The target was the substrate-binding domain of a LysR-family protein from Salipiger. Its binding site combined the strands formed by its first few dozen residues with neighbouring helices, notably a long one near the C-terminus. The binder was a 63-residue miniprotein.

Target sequence: MRILFVQKDASPARALRDGLCDLELGILRDTAPELKVQRLLTDHFVGVVRAGHPLAGQDITARDFAESDSIVSILHQPADFTHVVDRALAGIGLKRRRTFQVPSFLVALSMAQQSDLVAVVPQSYARMERRRMTALGLPGPEIFELPFDTGEIVISLIWHPRMDSDLANRWLRELVRECTRLVGQDEIAA

Starting binder: MLEVDVDWKPDAINFEVDAEIVPDPGDPDGYLLEVTVTNLNTGETQKIVFPLFKDKQFILEKD

Every structure and effect on binding described here was a computational prediction, not a measurement. At each step, a script mutated the best design so far, the incumbent, and the variant was compared with it.

## Step 1: position 15

The mutation p.Phe15Tyr added a hydroxyl to a binder strand residue that only grazed target Trp171. Predicted binding was judged equivalent to the incumbent's. Tyrosine grazed the same residue, suggesting that the hydroxyl found nothing useful to do. The starting design stayed.

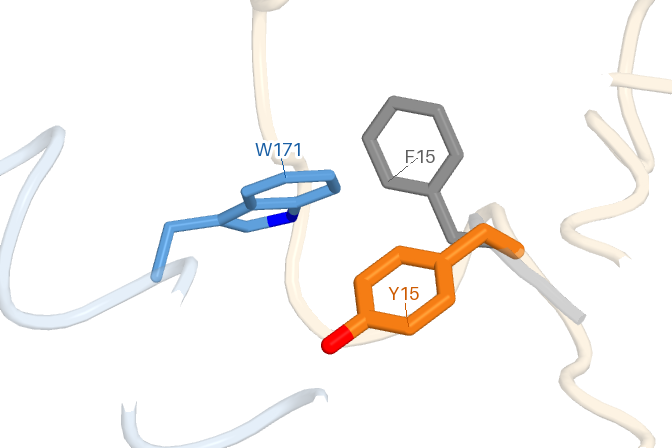
The mutation p.Phe15Tyr beside target Trp171, with the old side chain gray, the new one orange and target residues blue. Here and below, any dashes link polar atoms that lie close in one sampled model; the text counts only contacts that most of the models share.

## Step 2: positions 1 and 56

Next came p.Met1Val and p.Lys56Tyr. Binder Met1 had brushed target Phe5, while Lys56, in the binder's last strand, had hydrogen-bonded to target Leu25 through the backbone. The pair seemed to help predicted binding and was carried forward.

Binder Val1 rested against target Val6. Tyr56 kept the backbone bond and added packing against target Phe5 and Leu25. An aromatic ring plausibly suited these nonpolar neighbours better than lysine, though this step could not divide the credit.

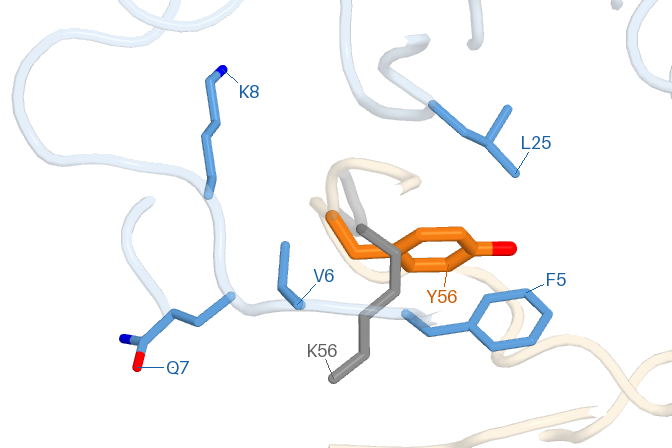
The mutation p.Lys56Tyr with target Phe5, Val6, Gln7, Lys8 and Leu25.

## Step 3: positions 6 and 60

This step combined p.Val6Trp and p.Leu60Met. Binder Val6 had paired with target Met1 through the backbone and touched Ile3 and Trp171. Binder Leu60 had nestled among target Met1, Ile3, Asp22, Ala168 and Asn169. With both mutations, the predicted hold loosened greatly, and the incumbent stayed.

The variant could not be placed reliably on the target. Tryptophan may have been too bulky for valine's space, but methionine could also have contributed.

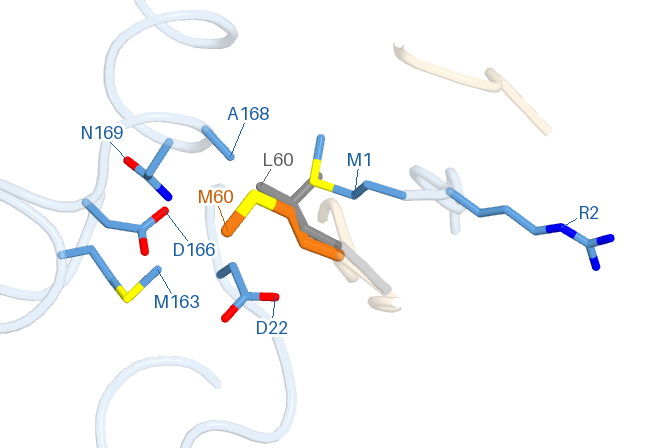
The mutation p.Leu60Met with nearby target residues, including Met1, Asp22, Ala168 and Asn169.

## Step 4: positions 5 and 13

The mutations were p.Asp5Asn and p.Ile13Leu. Binder Asp5 had formed a salt bridge with target Arg2, and Ile13, in a loop, had lightly touched target Arg170 and Trp171. Predicted binding was essentially unchanged, so neither was kept.

Neutral Asn5 gave up the salt bridge, while Leu13 settled more closely against Arg170 and Trp171. Either the effects cancelled or both were small.

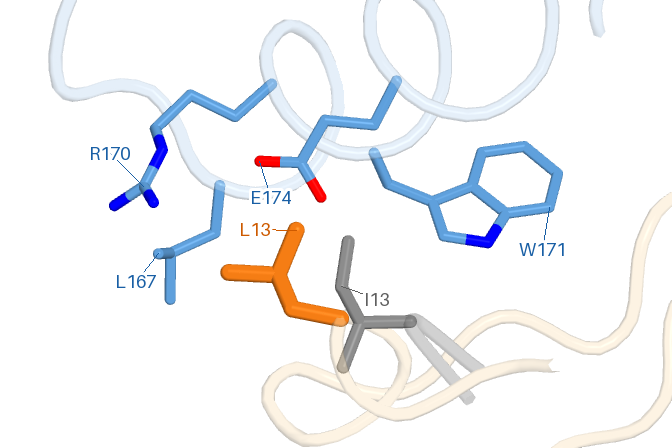
The mutation p.Ile13Leu with target Leu167, Arg170, Trp171 and Glu174.

## Step 5: positions 6 and 60

Here p.Val6Arg accompanied p.Leu60Phe. Binder Val6 had lain against target Ile3 and Trp171, and Leu60 in the recess by target Asp22, Ala168 and Asn169. In silico, affinity declined sharply, and the variant was dropped.

No trustworthy binding arrangement emerged. A charge in nonpolar surroundings and a rigid ring in a tight recess were both plausible causes, and the pairing left them unresolved.

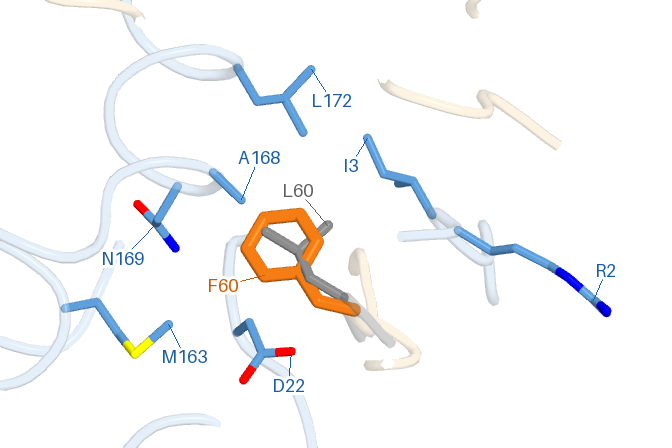
The mutation p.Leu60Phe with nearby target residues, including Ile3, Asp22, Ala168, Asn169 and Leu172.

## Step 6: position 8

The lone mutation p.Trp8Val shrank a binder loop residue that had spanned target Met1, Leu167, Ala168 and Trp171. Predicted engagement was severely impaired, and tryptophan was retained.

Valine reached only Trp171, and the salt bridge from binder Glu3 to target Arg2 also disappeared. The broad indole ring had probably anchored the loop by covering the target's N-terminus and helix together.

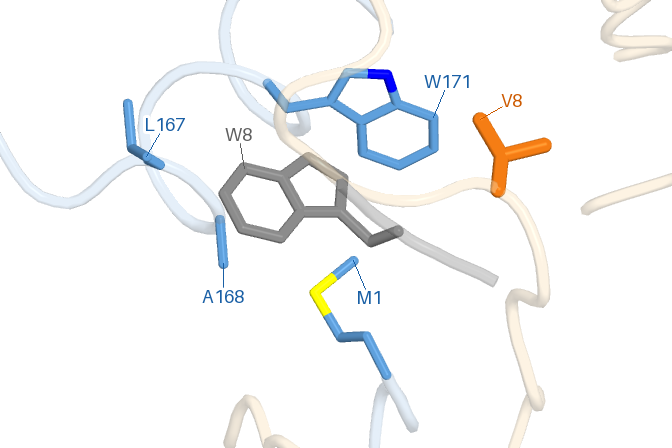
The mutation p.Trp8Val with target Met1, Leu167, Ala168 and Trp171.

## Step 7: position 2

In the binder's first strand, p.Leu2Tyr replaced a residue that had both packed against target Phe5 and hydrogen-bonded to its backbone. Predicted binding was judged better, and the variant became the incumbent.

Tyrosine made the same contacts, while packing elsewhere showed both gains and losses. Its ring may have fitted Phe5 more closely, but the contacts alone did not explain the improvement.

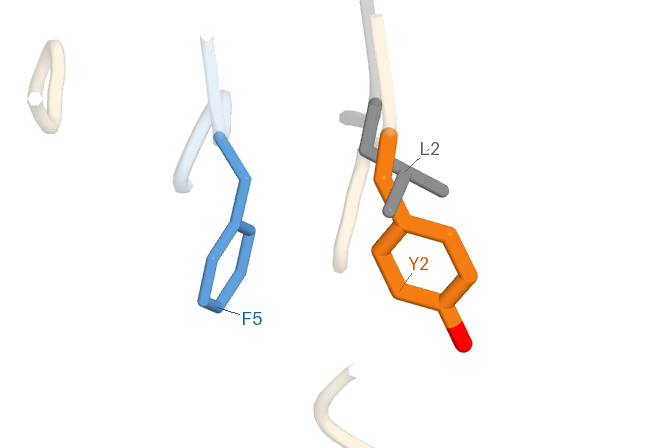
The mutation p.Leu2Tyr beside target Phe5.

## Step 8: positions 61 and 63

At the binder's C-terminus, p.Glu61Asp joined p.Asp63Arg. Glu61 had paired with the backbone of target Arg2 and touched Leu4, while Asp63 had hydrogen-bonded to the backbone of target Met1. The changes seemed to do little to predicted binding and were not kept.

Asp61 preserved the pairing but lost Leu4, and Arg63 found no stable partner. Binder Lys62 picked up target Met1, so this end may simply have been adaptable.

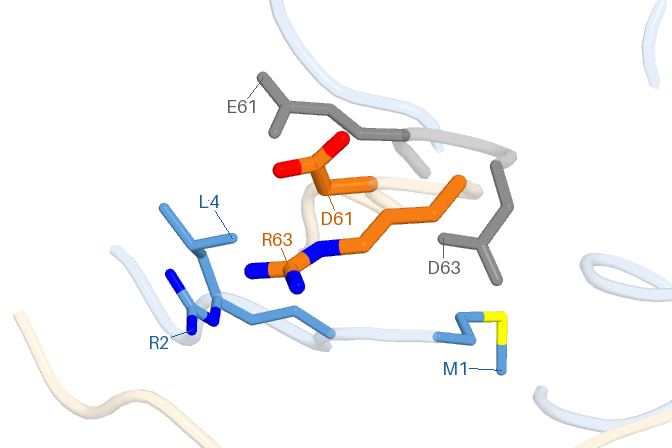
The mutations p.Glu61Asp and p.Asp63Arg with target Met1, Arg2 and Leu4.

## Step 9: positions 8 and 57

This variant carried p.Trp8Phe and p.Gln57Arg. Binder Trp8 had covered target Met1, Leu167, Ala168 and Trp171. Binder Gln57 had hydrogen-bonded to target Glu24 and the backbones of Val6, Asp9 and Pro12. With both mutations, the modelled hold loosened drastically, and the incumbent stood.

Phe8 kept all of tryptophan's partners. Arg57 kept the Val6 pairing but exchanged the other bonds for salt bridges with target Asp9 and Glu24 and a bond to the Ser11 backbone. These may have been poor substitutes for glutamine's compact network, although the smaller ring at position 8 could also have mattered.

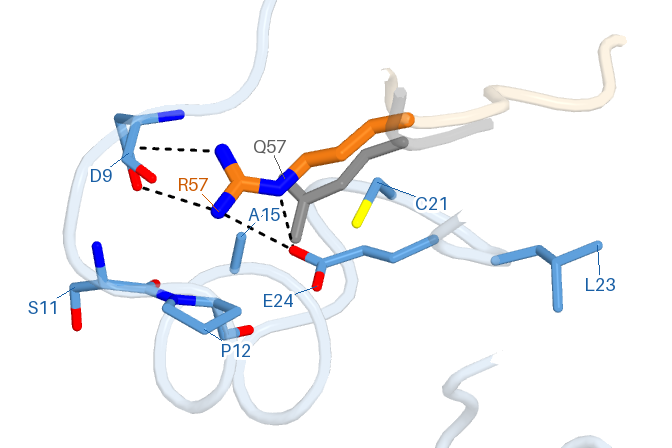
The mutation p.Gln57Arg with nearby target residues, including Asp9, Ser11, Pro12 and Glu24.

## Step 10: positions 23 and 60

Next were p.Pro23Phe and p.Leu60Ile. Binder Pro23, in the second strand, had made no lasting target contact. Leu60 had touched target Ile3, Ala168 and Asn169, with a backbone hydrogen bond to Asp22. The pair was predicted to make a better binder and was adopted.

Phe23 reached target Arg132, whose side chain could pack well against an aromatic face. Ile60 kept the hydrogen bond and exchanged Ile3 for packing on Asp22 and Leu172. Either the added surface or the adjusted fit could have explained the gain.

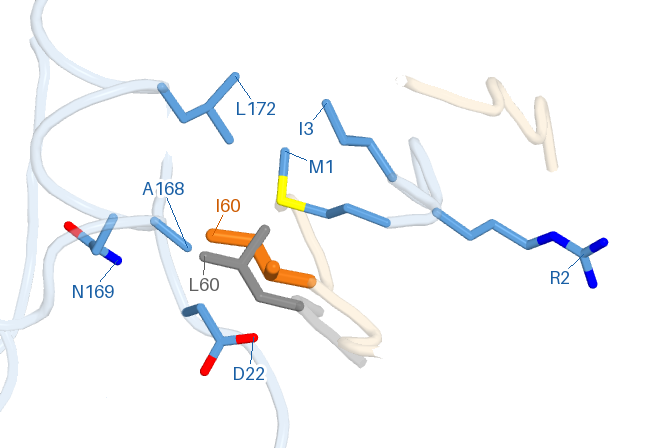
The mutation p.Leu60Ile with nearby target residues, including Ile3, Asp22, Ala168, Asn169 and Leu172.

## Step 11: positions 48 and 59

Two binder strand residues changed through p.Ile48Phe and p.Ile59His. Ile48 had skimmed target Trp171. Ile59 had paired with the backbone of target Leu4 and packed against Val6 and Cys21. Computed affinity declined, and the incumbent remained.

Phe48 had no consistent target contact. His59 kept the pairing, touched Leu4 and hydrogen-bonded to target Asp22, but lost Val6 and Cys21. The polar bond may not have repaid that nonpolar packing, though Phe48 could have shared the blame.

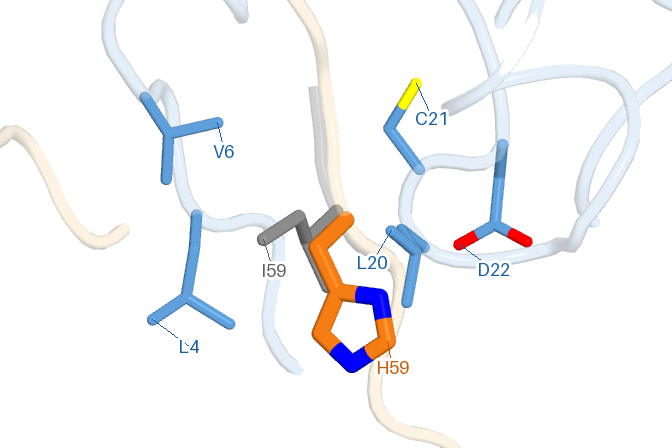
The mutation p.Ile59His with target Leu4, Val6, Leu20, Cys21 and Asp22.

## Step 12: positions 20 and 56

The mutation p.Glu20Asn came with p.Tyr56Glu. Binder Glu20 had just reached target Val183, while Tyr56 had leaned on target Phe5 and paired with Leu25. Predicted engagement was heavily impaired, so both were discarded.

Asn20 lost its faint contact. Glu56 kept both partners, but a carboxylate beside Phe5 was probably a poor replacement for a ring. That was the likelier cause, although it was not isolated.

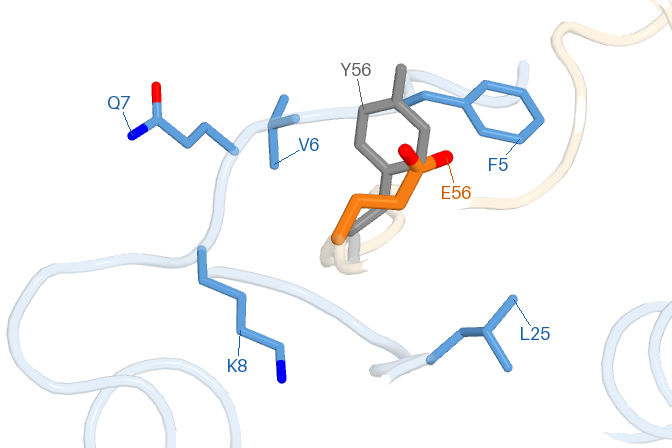
The mutation p.Tyr56Glu with target Phe5, Val6, Gln7, Lys8 and Leu25.

## Step 13: position 13

Now p.Ile13Leu was tried alone, with binder Ile13 by this stage resting on target Arg170 and Trp171. Predicted binding was judged equivalent, and isoleucine stayed. Leucine made the same contacts, suggesting that this loop position accepted either shape.

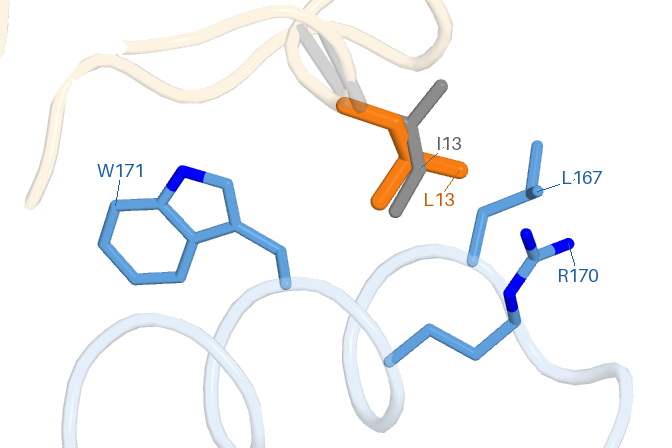
The mutation p.Ile13Leu with target Leu167, Arg170 and Trp171.

## Step 14: positions 51 and 57

This step paired p.Pro51Met with p.Gln57Leu. Binder Pro51, in a loop, had touched target Phe5, and Gln57 had held its hydrogen-bond network with target Asp9, Pro12 and Glu24. The changes seemed to hurt predicted binding badly and were rejected.

Met51 drifted off the target. Leu57 retained the backbone pairing and most of the packing but could make no side-chain hydrogen bonds. Together with step 9, this suggested a preference for glutamine, though losing proline might also have disturbed the loop.

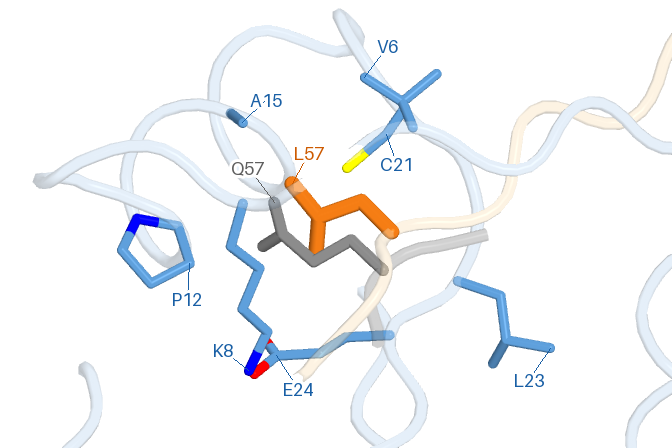
The mutation p.Gln57Leu with nearby target residues, including Lys8, Pro12, Cys21 and Glu24.

## Step 15: positions 15 and 33

The mutations p.Phe15Leu and p.Leu33Ile both faced the target's long helix. Binder Phe15 by now lay across target Trp171, Glu174 and Leu175, and Leu33 touched target Cys179. With the pair present, the predicted hold loosened markedly, and the incumbent was kept.

Leu15 retained only Trp171, and Ile33 shifted to target Val183. Binder Ile13 and Val37 also lost helix contacts. The sheet probably sat less snugly on the helix, through either mutation or both.

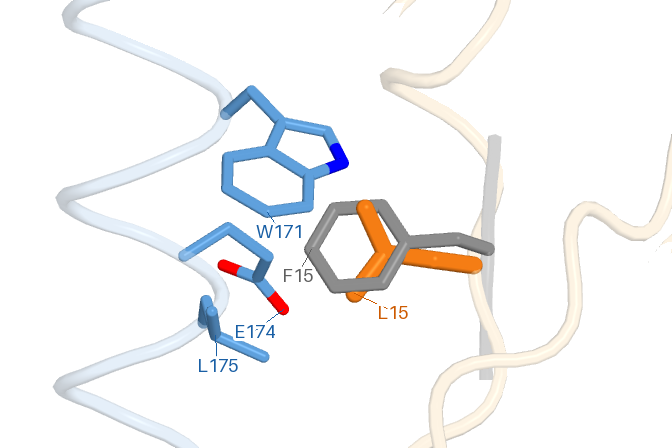
The mutation p.Phe15Leu with target Trp171, Glu174 and Leu175.

## Step 16: positions 2 and 56

Here p.Tyr2Ala and p.Tyr56Lys replaced two binder rings that had each packed against target Phe5. The result was predicted to be a far poorer binder and was set aside.

Both positions kept their backbone hydrogen bonds but lost Phe5 packing. Strand pairing alone was apparently insufficient.

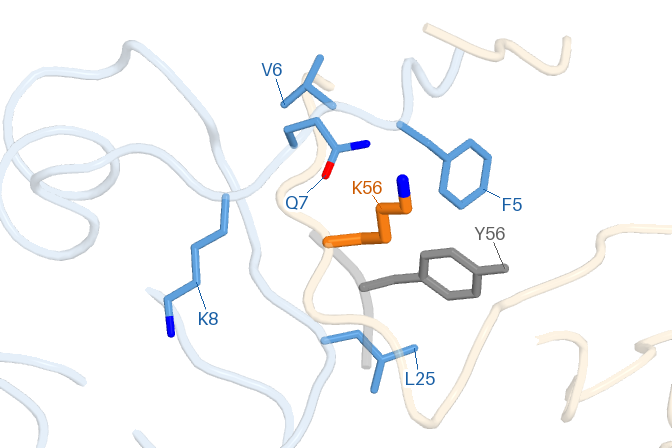
The mutation p.Tyr56Lys, from the double mutant, with target Phe5, Val6, Gln7, Lys8 and Leu25.

## Step 17: position 56

On its own, p.Tyr56Lys restored the starting residue where binder Tyr56 had touched target Phe5 and paired with Leu25. In silico, affinity declined steeply, and tyrosine stayed.

Lysine kept the backbone bond but lost Phe5. This isolated the value of Tyr56, most likely its aromatic packing. It also meant that step 16 could not establish a separate cost for Ala2.

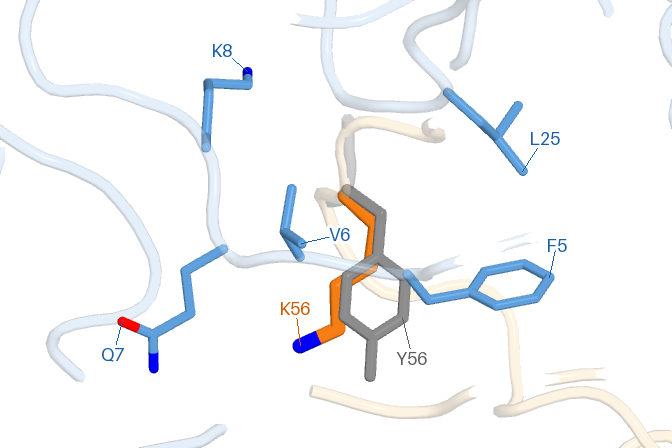
The single mutation p.Tyr56Lys with target Phe5, Val6, Gln7, Lys8 and Leu25.

## The resulting design

The best design came from step 10 and carried p.Met1Val, p.Leu2Tyr, p.Pro23Phe, p.Lys56Tyr and p.Leu60Ile. It was predicted to bind far better than the start, with a confidently modelled interface.

Final binder: VYEVDVDWKPDAINFEVDAEIVFDPGDPDGYLLEVTVTNLNTGETQKIVFPLFKDYQFIIEKD

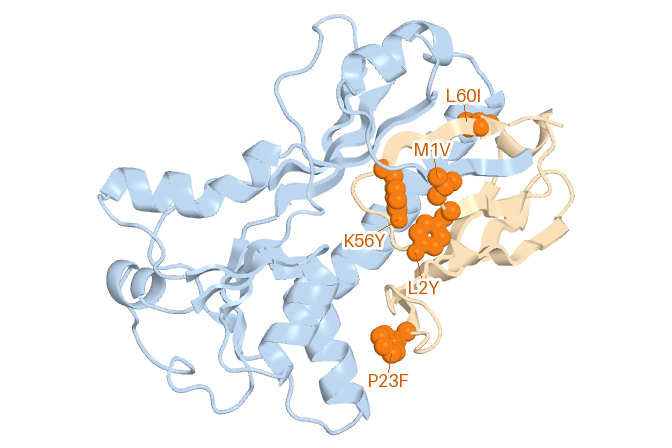
The final complex, with the target pale blue, the binder pale orange and side chains differing from the start as orange spheres.

The predictions favored a binder whose first and last strands paired with the target's strands, reinforced by well-fitted side chains. The clearest preferences, each tested singly, were binder Tyr2 and Tyr56 against target Phe5, and a large ring, Trp8, across target Met1, Leu167, Ala168 and Trp171.

Paired mutations gave more tentative support to the binder's hydrogen-bonding Gln57, compact branched residues at 6, 59 and 60, Phe15 and Leu33 against the long helix, and Phe23 beside target Arg132. Binder positions 5, 13, 61 and 63 tolerated the changes tried.

The predictions argued against shrinking binder position 8 to valine or putting a charge at 56. Less certainly, they disfavored bulky residues at 6 and replacing Gln57, even when the replacement offered new salt bridges.